Researcher: A phenylalanine on a strand stands out in this largely nonpolar site on subunit F of a clostridial V-type ATP synthase. The binder is a 63-residue, two-helix miniprotein.

Target sequence: MAGQIAVVGPKDAVLAFRALGVTVAPAREPEAVSQAIFRLAKEGYAVIFVTEEEAEGAKEMIARFAAEPLPAIIPIPGASGANGFGMRAVRANVEKAVGVDILLEKKGEE

Starting binder: SEEEAEKKKLRIYSAIREDLEEMIRLLQEARKSDDEEEIRRLFAELRKKKREIEEKVEEALKS

Predicted structure:
């Protein structure tokens, strides 16, 4: 079976995932990012992580999969998140996309 | 339907959220490290988290 997880983003952001044996698709330009997402979805990956900046450029392609049960396309921090900002961005982007913790976090954020 | 698809994706995210956050944290630590032994230890943990995520994704797909 193909792997369940793949990562799309610039080479410098996805290199560590390749070392873990995760399928990676290096891409930076919006069109290349969109093509990588489409290809990986057709190959049957259940989860596609996309670096957050690159996900912004591929919003239309990502939206095409909103009605599909798979893949789950999850924005993650890129290499520029070398300090704590990247972790916060992962939470915010995923919560915004799926809506779960945004409702719960609203009460706690003040 | 679109709602059922969103619920399934939400189930997947909920199942892996903690492991994903920890994996990202470990990756950032490995990037900052110059210690080969620490990097090796961090990658052993990362491989374990990757397997846990894969297992949890598989479990979520069954529901």

Modeller: That is target F49, under binder I16 and L20. Binder K9 hydrogen-bonds to the backbone of target F65, A66 and E68, while binder F43 rests on target A19 and L20. Structures and effects on binding are all computed, not measured. Each set of binder substitutions is applied to, and compared with, the best design so far.

Researcher: Might E2P+L10F+M23F+K32Q make this a weaker binder?

Modeller: Yes, weaker in the prediction. F23 lies more fully against target F17 and L20, but F10 only grazes target V98 and I102, and P2 loosens the contact with target A67. Q32 stays clear. The starting design remains.

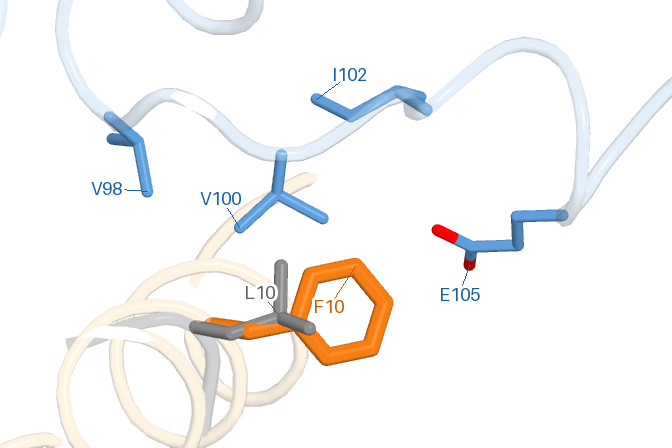
L10F near target V98 and I102, with the old side chain gray, the new one orange and target residues blue. In every panel, a dashed line is a polar contact in that particular model; the discussion ignores those that don't recur across predictions.

Researcher: Gain, loss or no change from R17V+L20F?

Modeller: A large predicted loss. V17 reaches target V94, and F20 spreads from target F49 to F17, I76 and V90, but binder I16 leaves F49. The ring may crowd its neighbour.

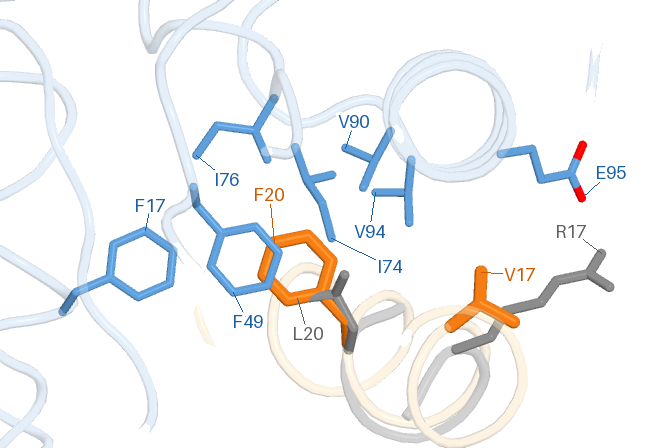
L20F and R17V with target F17, F49, I76, V90 and V94.

Researcher: Does K8T+I12G weaken or strengthen the association?

Modeller: It is predicted to weaken it greatly, leaving no reliable placement. K8 only brushed target P69, whereas I12 covered target A72. Glycine removes that side chain and may destabilize the helix.

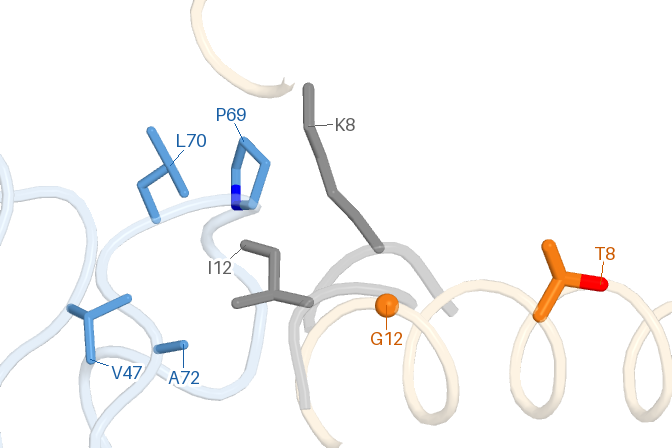
I12G and K8T laid onto the earlier pose, near target P69 and A72.

Researcher: Say whether Y13V+I24V raises binding.

Modeller: It doesn't; predicted binding falls sharply. V13 finds target I74, but V24 no longer reaches target P77. Valine may be too short there, and it is also a poor helix former.

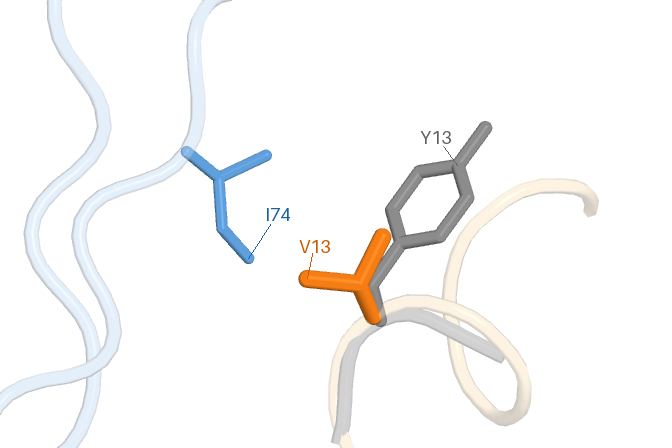
Y13V beside target I74, with the old binder laid onto the new pose.

Researcher: Is the binder weaker with L10V+F43M?

Modeller: Yes, much weaker as modelled. V10 skims target A97, and M43 still meets target A19 and L20, but the binder shifts. The broad, rigid ring may have helped seat it.

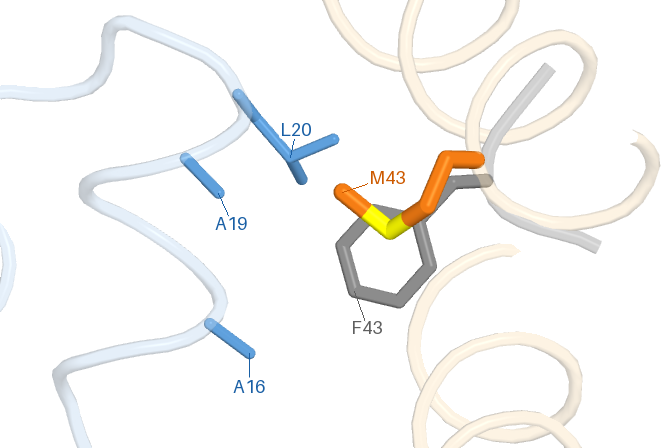
F43M with target A16, A19 and L20.

Researcher: Q28I+F43Q: gain, loss or no change?

Modeller: A large computed loss. I28 picks up target A82, but polar Q43 hardly meets the nonpolar target A19 and L20. Contacts with target V47, F49 and A72 also lapse.

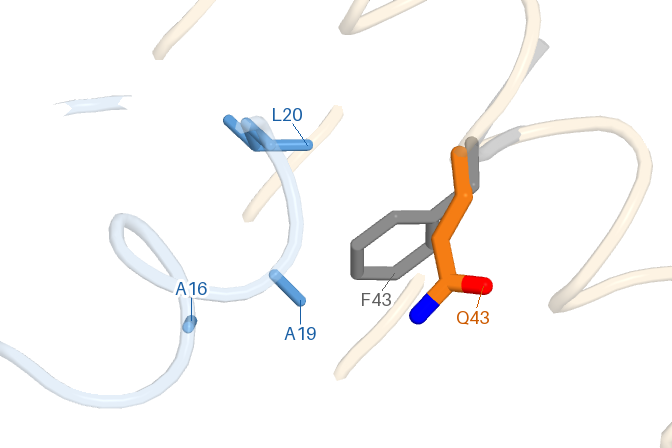
F43Q with target A16, A19 and L20.

Researcher: Does Q28L+R31K+E54H+V57N weaken or strengthen it?

Modeller: It weakens it greatly in the prediction, and the docking becomes uncertain. R31 had hydrogen-bonded to the target D12 backbone, while E54 and V57 lay on target I5 and V47. No single substitution can be blamed.

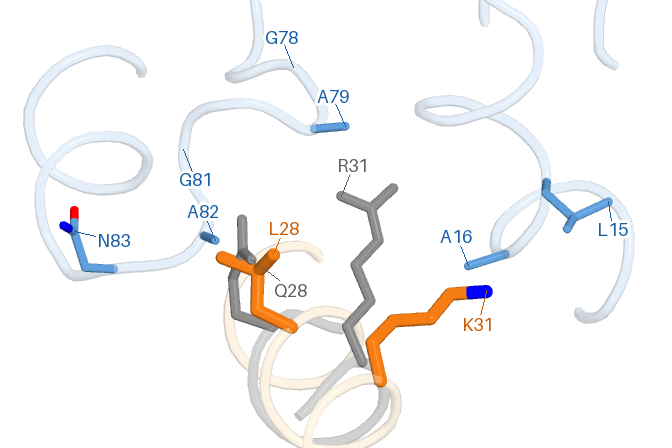
R31K and Q28L laid onto the earlier pose, near target A16, A79 and A82.

Researcher: Say whether Q28L+E58D raises binding.

Modeller: It doesn't; modelled binding drops. L28, like the glutamine, finds no lasting partner, and D58 still just brushes target Q4. The binder moves, though these contacts don't explain why.

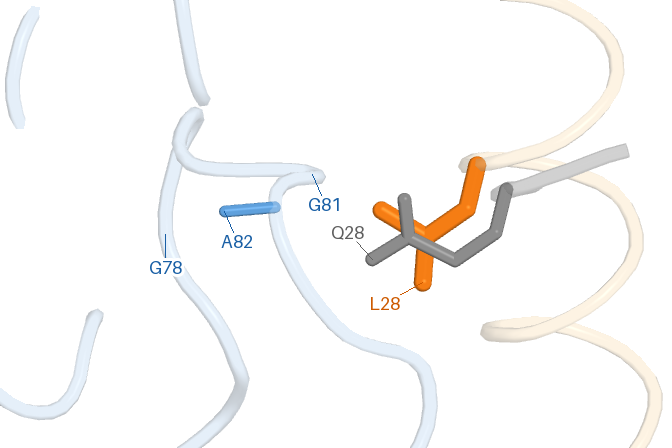
Q28L near target G78, G81 and A82.

Researcher: I wonder whether E2L+I12L+R17Q+F43E makes a weaker binder.

Modeller: Yes, far weaker by prediction. L2 keeps target A67 and Q17 stays clear, but L12 slackens against target A72, and E43 against target A19 and L20. The binder shifts, and its K9 trades the backbone of target A66 for P71. A charge probably suits the patch under position 43 poorly.

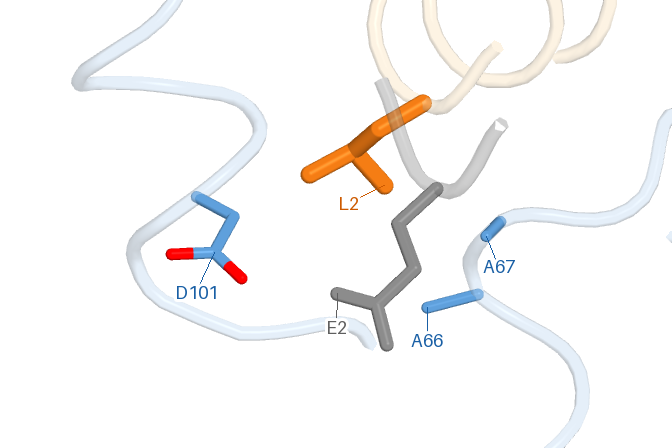
E2L with target A66, A67 and D101.

Researcher: Gain, loss or no change from Y13F+R17K+R31K+L61I?

Modeller: A predicted loss. F13 gains target V94, I61 adds target A46, and K17 stays clear. However, K31 lacks arginine's hydrogen bond to the target D12 backbone, which may outweigh the added packing.

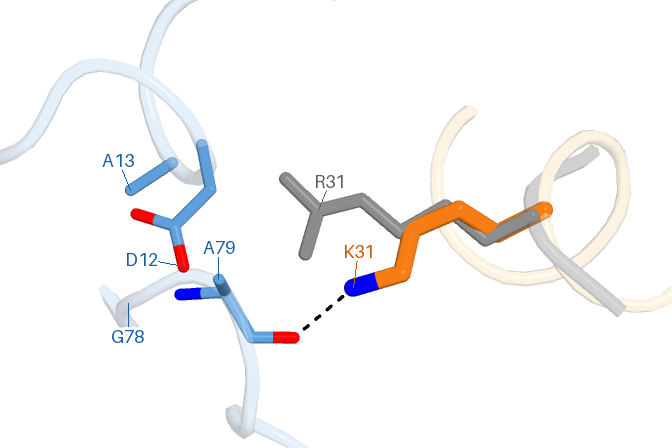
R31K near target D12 and A79.

Researcher: Does Y13K+E21D+L27M+V57T weaken or strengthen the association?

Modeller: It is predicted to strengthen it, and this becomes the best design so far. K13 packs against target I74, presumably through its hydrocarbon stem, where tyrosine had no stable contact. M27 keeps target A16 and F17, T57 keeps target V47, and D21 stays clear. Binder E36 gains target A97, and binder R47 hydrogen-bonds to the target A19 backbone. Credit belongs to the set.

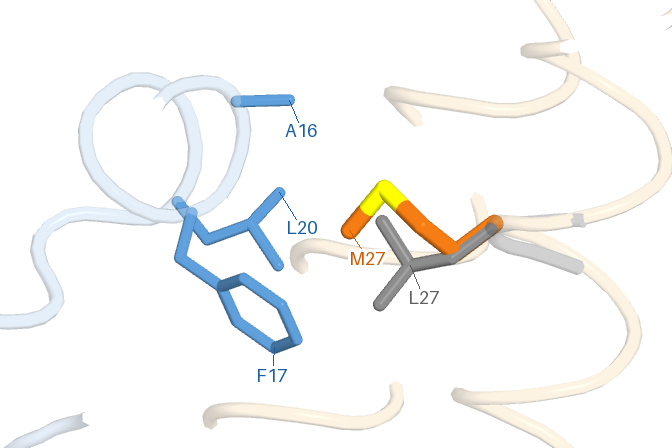
L27M with target A16, F17 and L20, the old binder laid onto the new pose.

Researcher: Say whether E2D+I24L+E36D+F43M raises binding.

Modeller: It doesn't; computed binding falls. D2 keeps target A67, but L24 loses target I76, the shorter D36 loses target K96 and A97, and M43 loses target V94 and V98. The grip on that target helix appears to loosen.

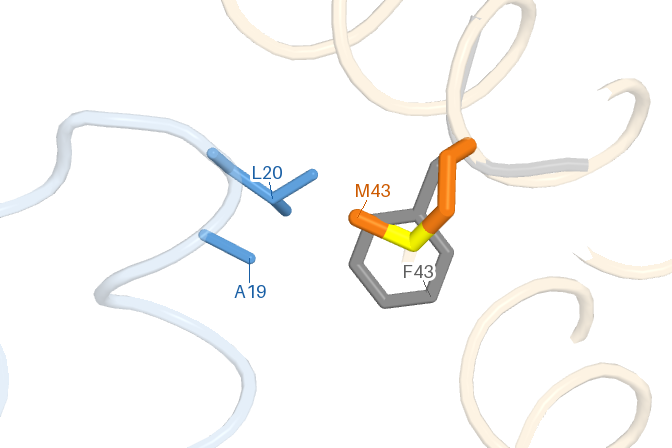
F43M with target A19 and L20, the old binder laid onto the new pose.

Researcher: Would E2L+M27D+R40M+E58S give a weaker binder?

Modeller: Yes, a weaker one is predicted. L2 and M40 keep their partners, but D27 loses target F17 and only grazes A16, and S58 drops a hydrogen bond to target Q4. A short, charged side chain probably covers that nonpolar helix face badly.

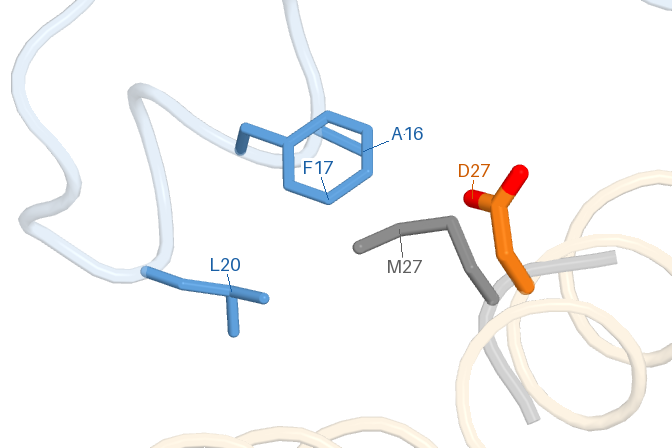
M27D with target A16, F17 and L20.

Researcher: Gain, loss or no change from K9M+L61Y?

Modeller: A large predicted loss, with no dependable binding position. Methionine cannot replace lysine's hydrogen bonds to the backbone of target F65, A66 and E68. That is a plausible cause, although tyrosine might also fit badly where L61 met target L70.

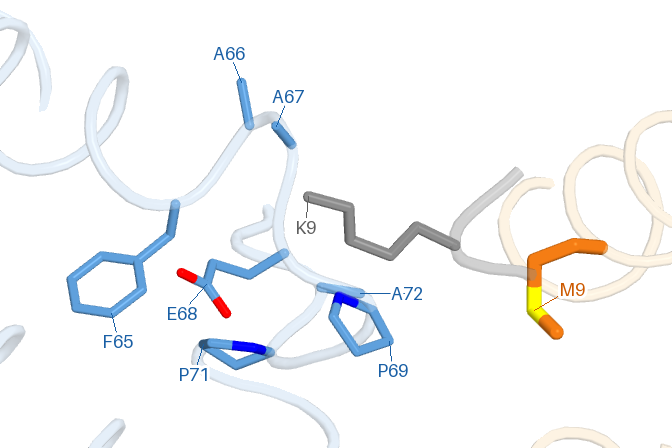
K9M laid onto the earlier pose, beside target F65, A66 and E68.

Researcher: Does K8L+Q28R weaken or strengthen binding?

Modeller: It strengthens it in the model, so both are carried forward. Lysine had no firm contact, whereas L8 rests on the nonpolar target P69 and L70. Glutamine only skimmed target P77; the longer R28 hydrogen-bonds to the target N83 backbone and lies against F85. Binder I24 and M27 also gain F85, although binder S33 and R47 lose hydrogen bonds.

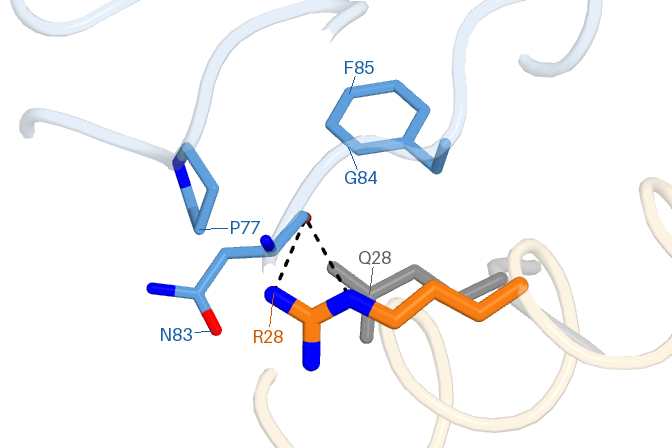
Q28R with target P77, N83 and F85.

Researcher: Say whether I12W+F43M raises binding.

Modeller: It doesn't; predicted binding drops steeply and the placement is unreliable. Tryptophan may be too bulky where I12 met target A72, and methionine removes the ring from target A19, L20 and V98.

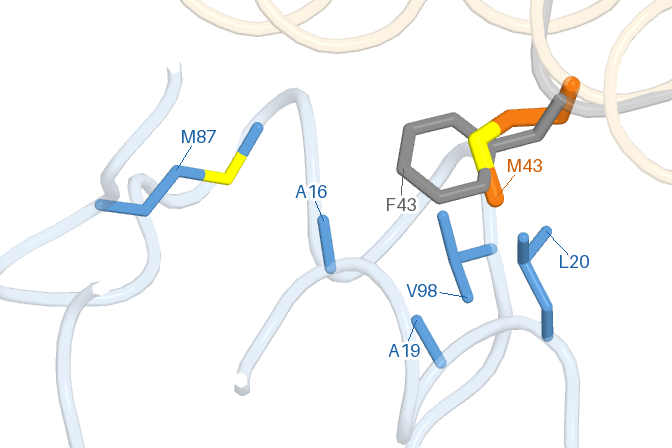
F43M laid onto the earlier pose, near target A19, L20 and V98.

Researcher: Does A30S+R40Q leave the binder weaker?

Modeller: Not weaker, just about equivalent in the prediction, so neither is kept. Position 30 loses its backbone hydrogen bond to target R91, and position 40 leaves target A97. Those contacts seem dispensable.

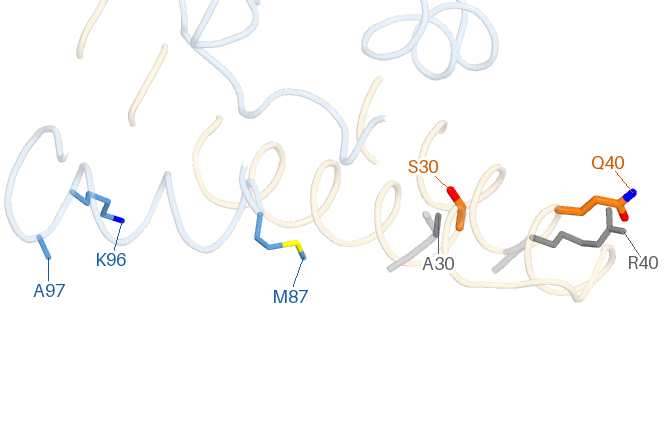
R40Q and A30S near target M87, K96 and A97.

Researcher: Gain, loss or no change from D35E+I39L+R40Q+K50V?

Modeller: A modelled loss. L39 swaps target N93, V94 and A97 for A92, and V50 cannot make lysine's hydrogen bond to the target L20 backbone. E35 and Q40 stay clear. The binder shifts and gives up packing on target F49, A72 and I76, which may be the cost.

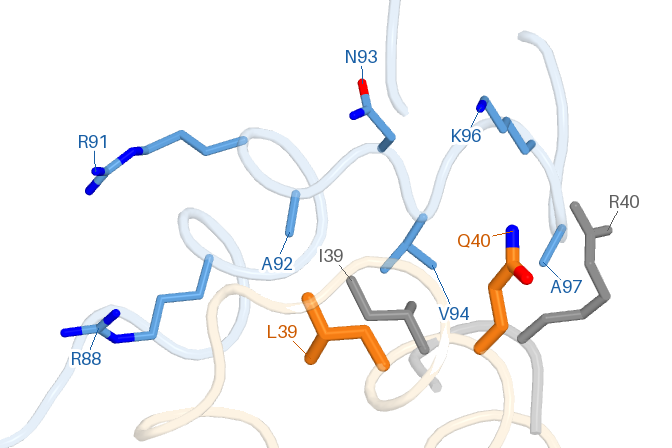
I39L and R40Q with target A92, N93, V94 and A97.

Researcher: Does E3S+L46A weaken or strengthen the association?

Modeller: It is predicted to strengthen it, and both are kept. Position 3 stays off the target, and the smaller A46 still touches target L20. Binder M27 now reaches that leucine too, F43 gains target A16, and S33 regains its backbone hydrogen bond to target N93. Less bulk may let the binder settle closer. Binder R28 loses target N83 and F85, so those contacts appear optional.

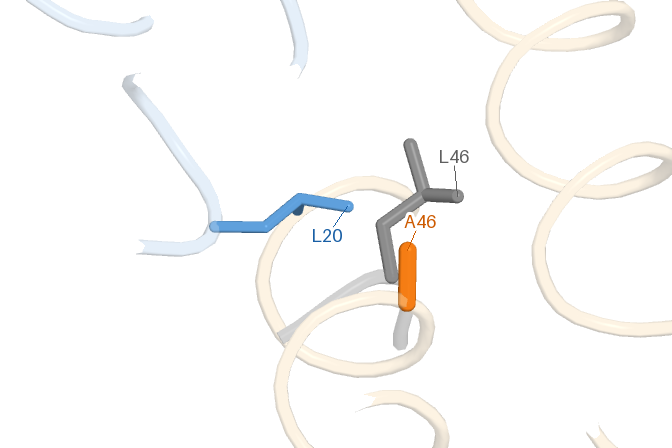
L46A beside target L20.

Researcher: Which design is best overall?

Modeller: That last one, carrying E3S+K8L+Y13K+E21D+L27M+Q28R+L46A+V57T. It is predicted to bind far better than the start, with a confidently modelled interface.

Final binder: SESEAEKLKLRIKSAIREDLDEMIRLMREARKSDDEEEIRRLFAEARKKKREIEEKTEEALKS

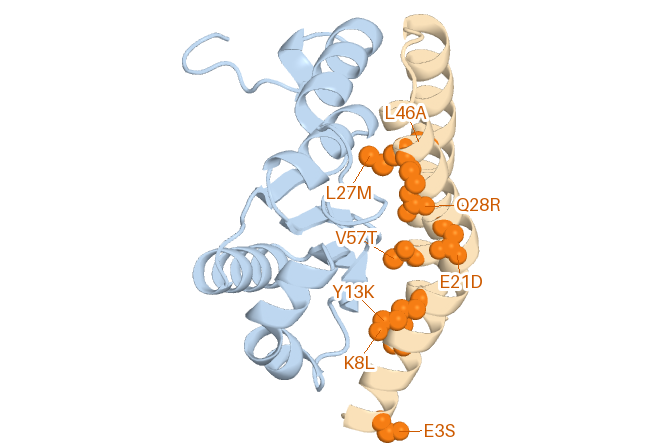
The final complex, target pale blue and binder pale orange, with side chains that differ from the start as orange spheres.

Researcher: What does this target want from a binder?

Modeller: The predictions favor nonpolar cover for target A16, F17, A19 and L20, supplied by binder M23, M27 and F43, with a small alanine at binder position 46. They favor moderate aliphatic side chains elsewhere: binder L8 on target P69, L20 on target F49, I24 on target P77, and I39 against target N93, V94 and A97. Long, charged side chains serve particular spots, with binder K9 hydrogen-bonding to the backbone of target F65, A66 and E68, K13 lying on target I74, and R31 on target F85, M87 and V90.

They disfavor designs that replace binder K9, I12, R31 or F43, put an acid at position 27, shorten position 24 or enlarge position 20. Because substitutions always came in groups, each preference is an inference, best supported for the repeatedly varied F43 and I12.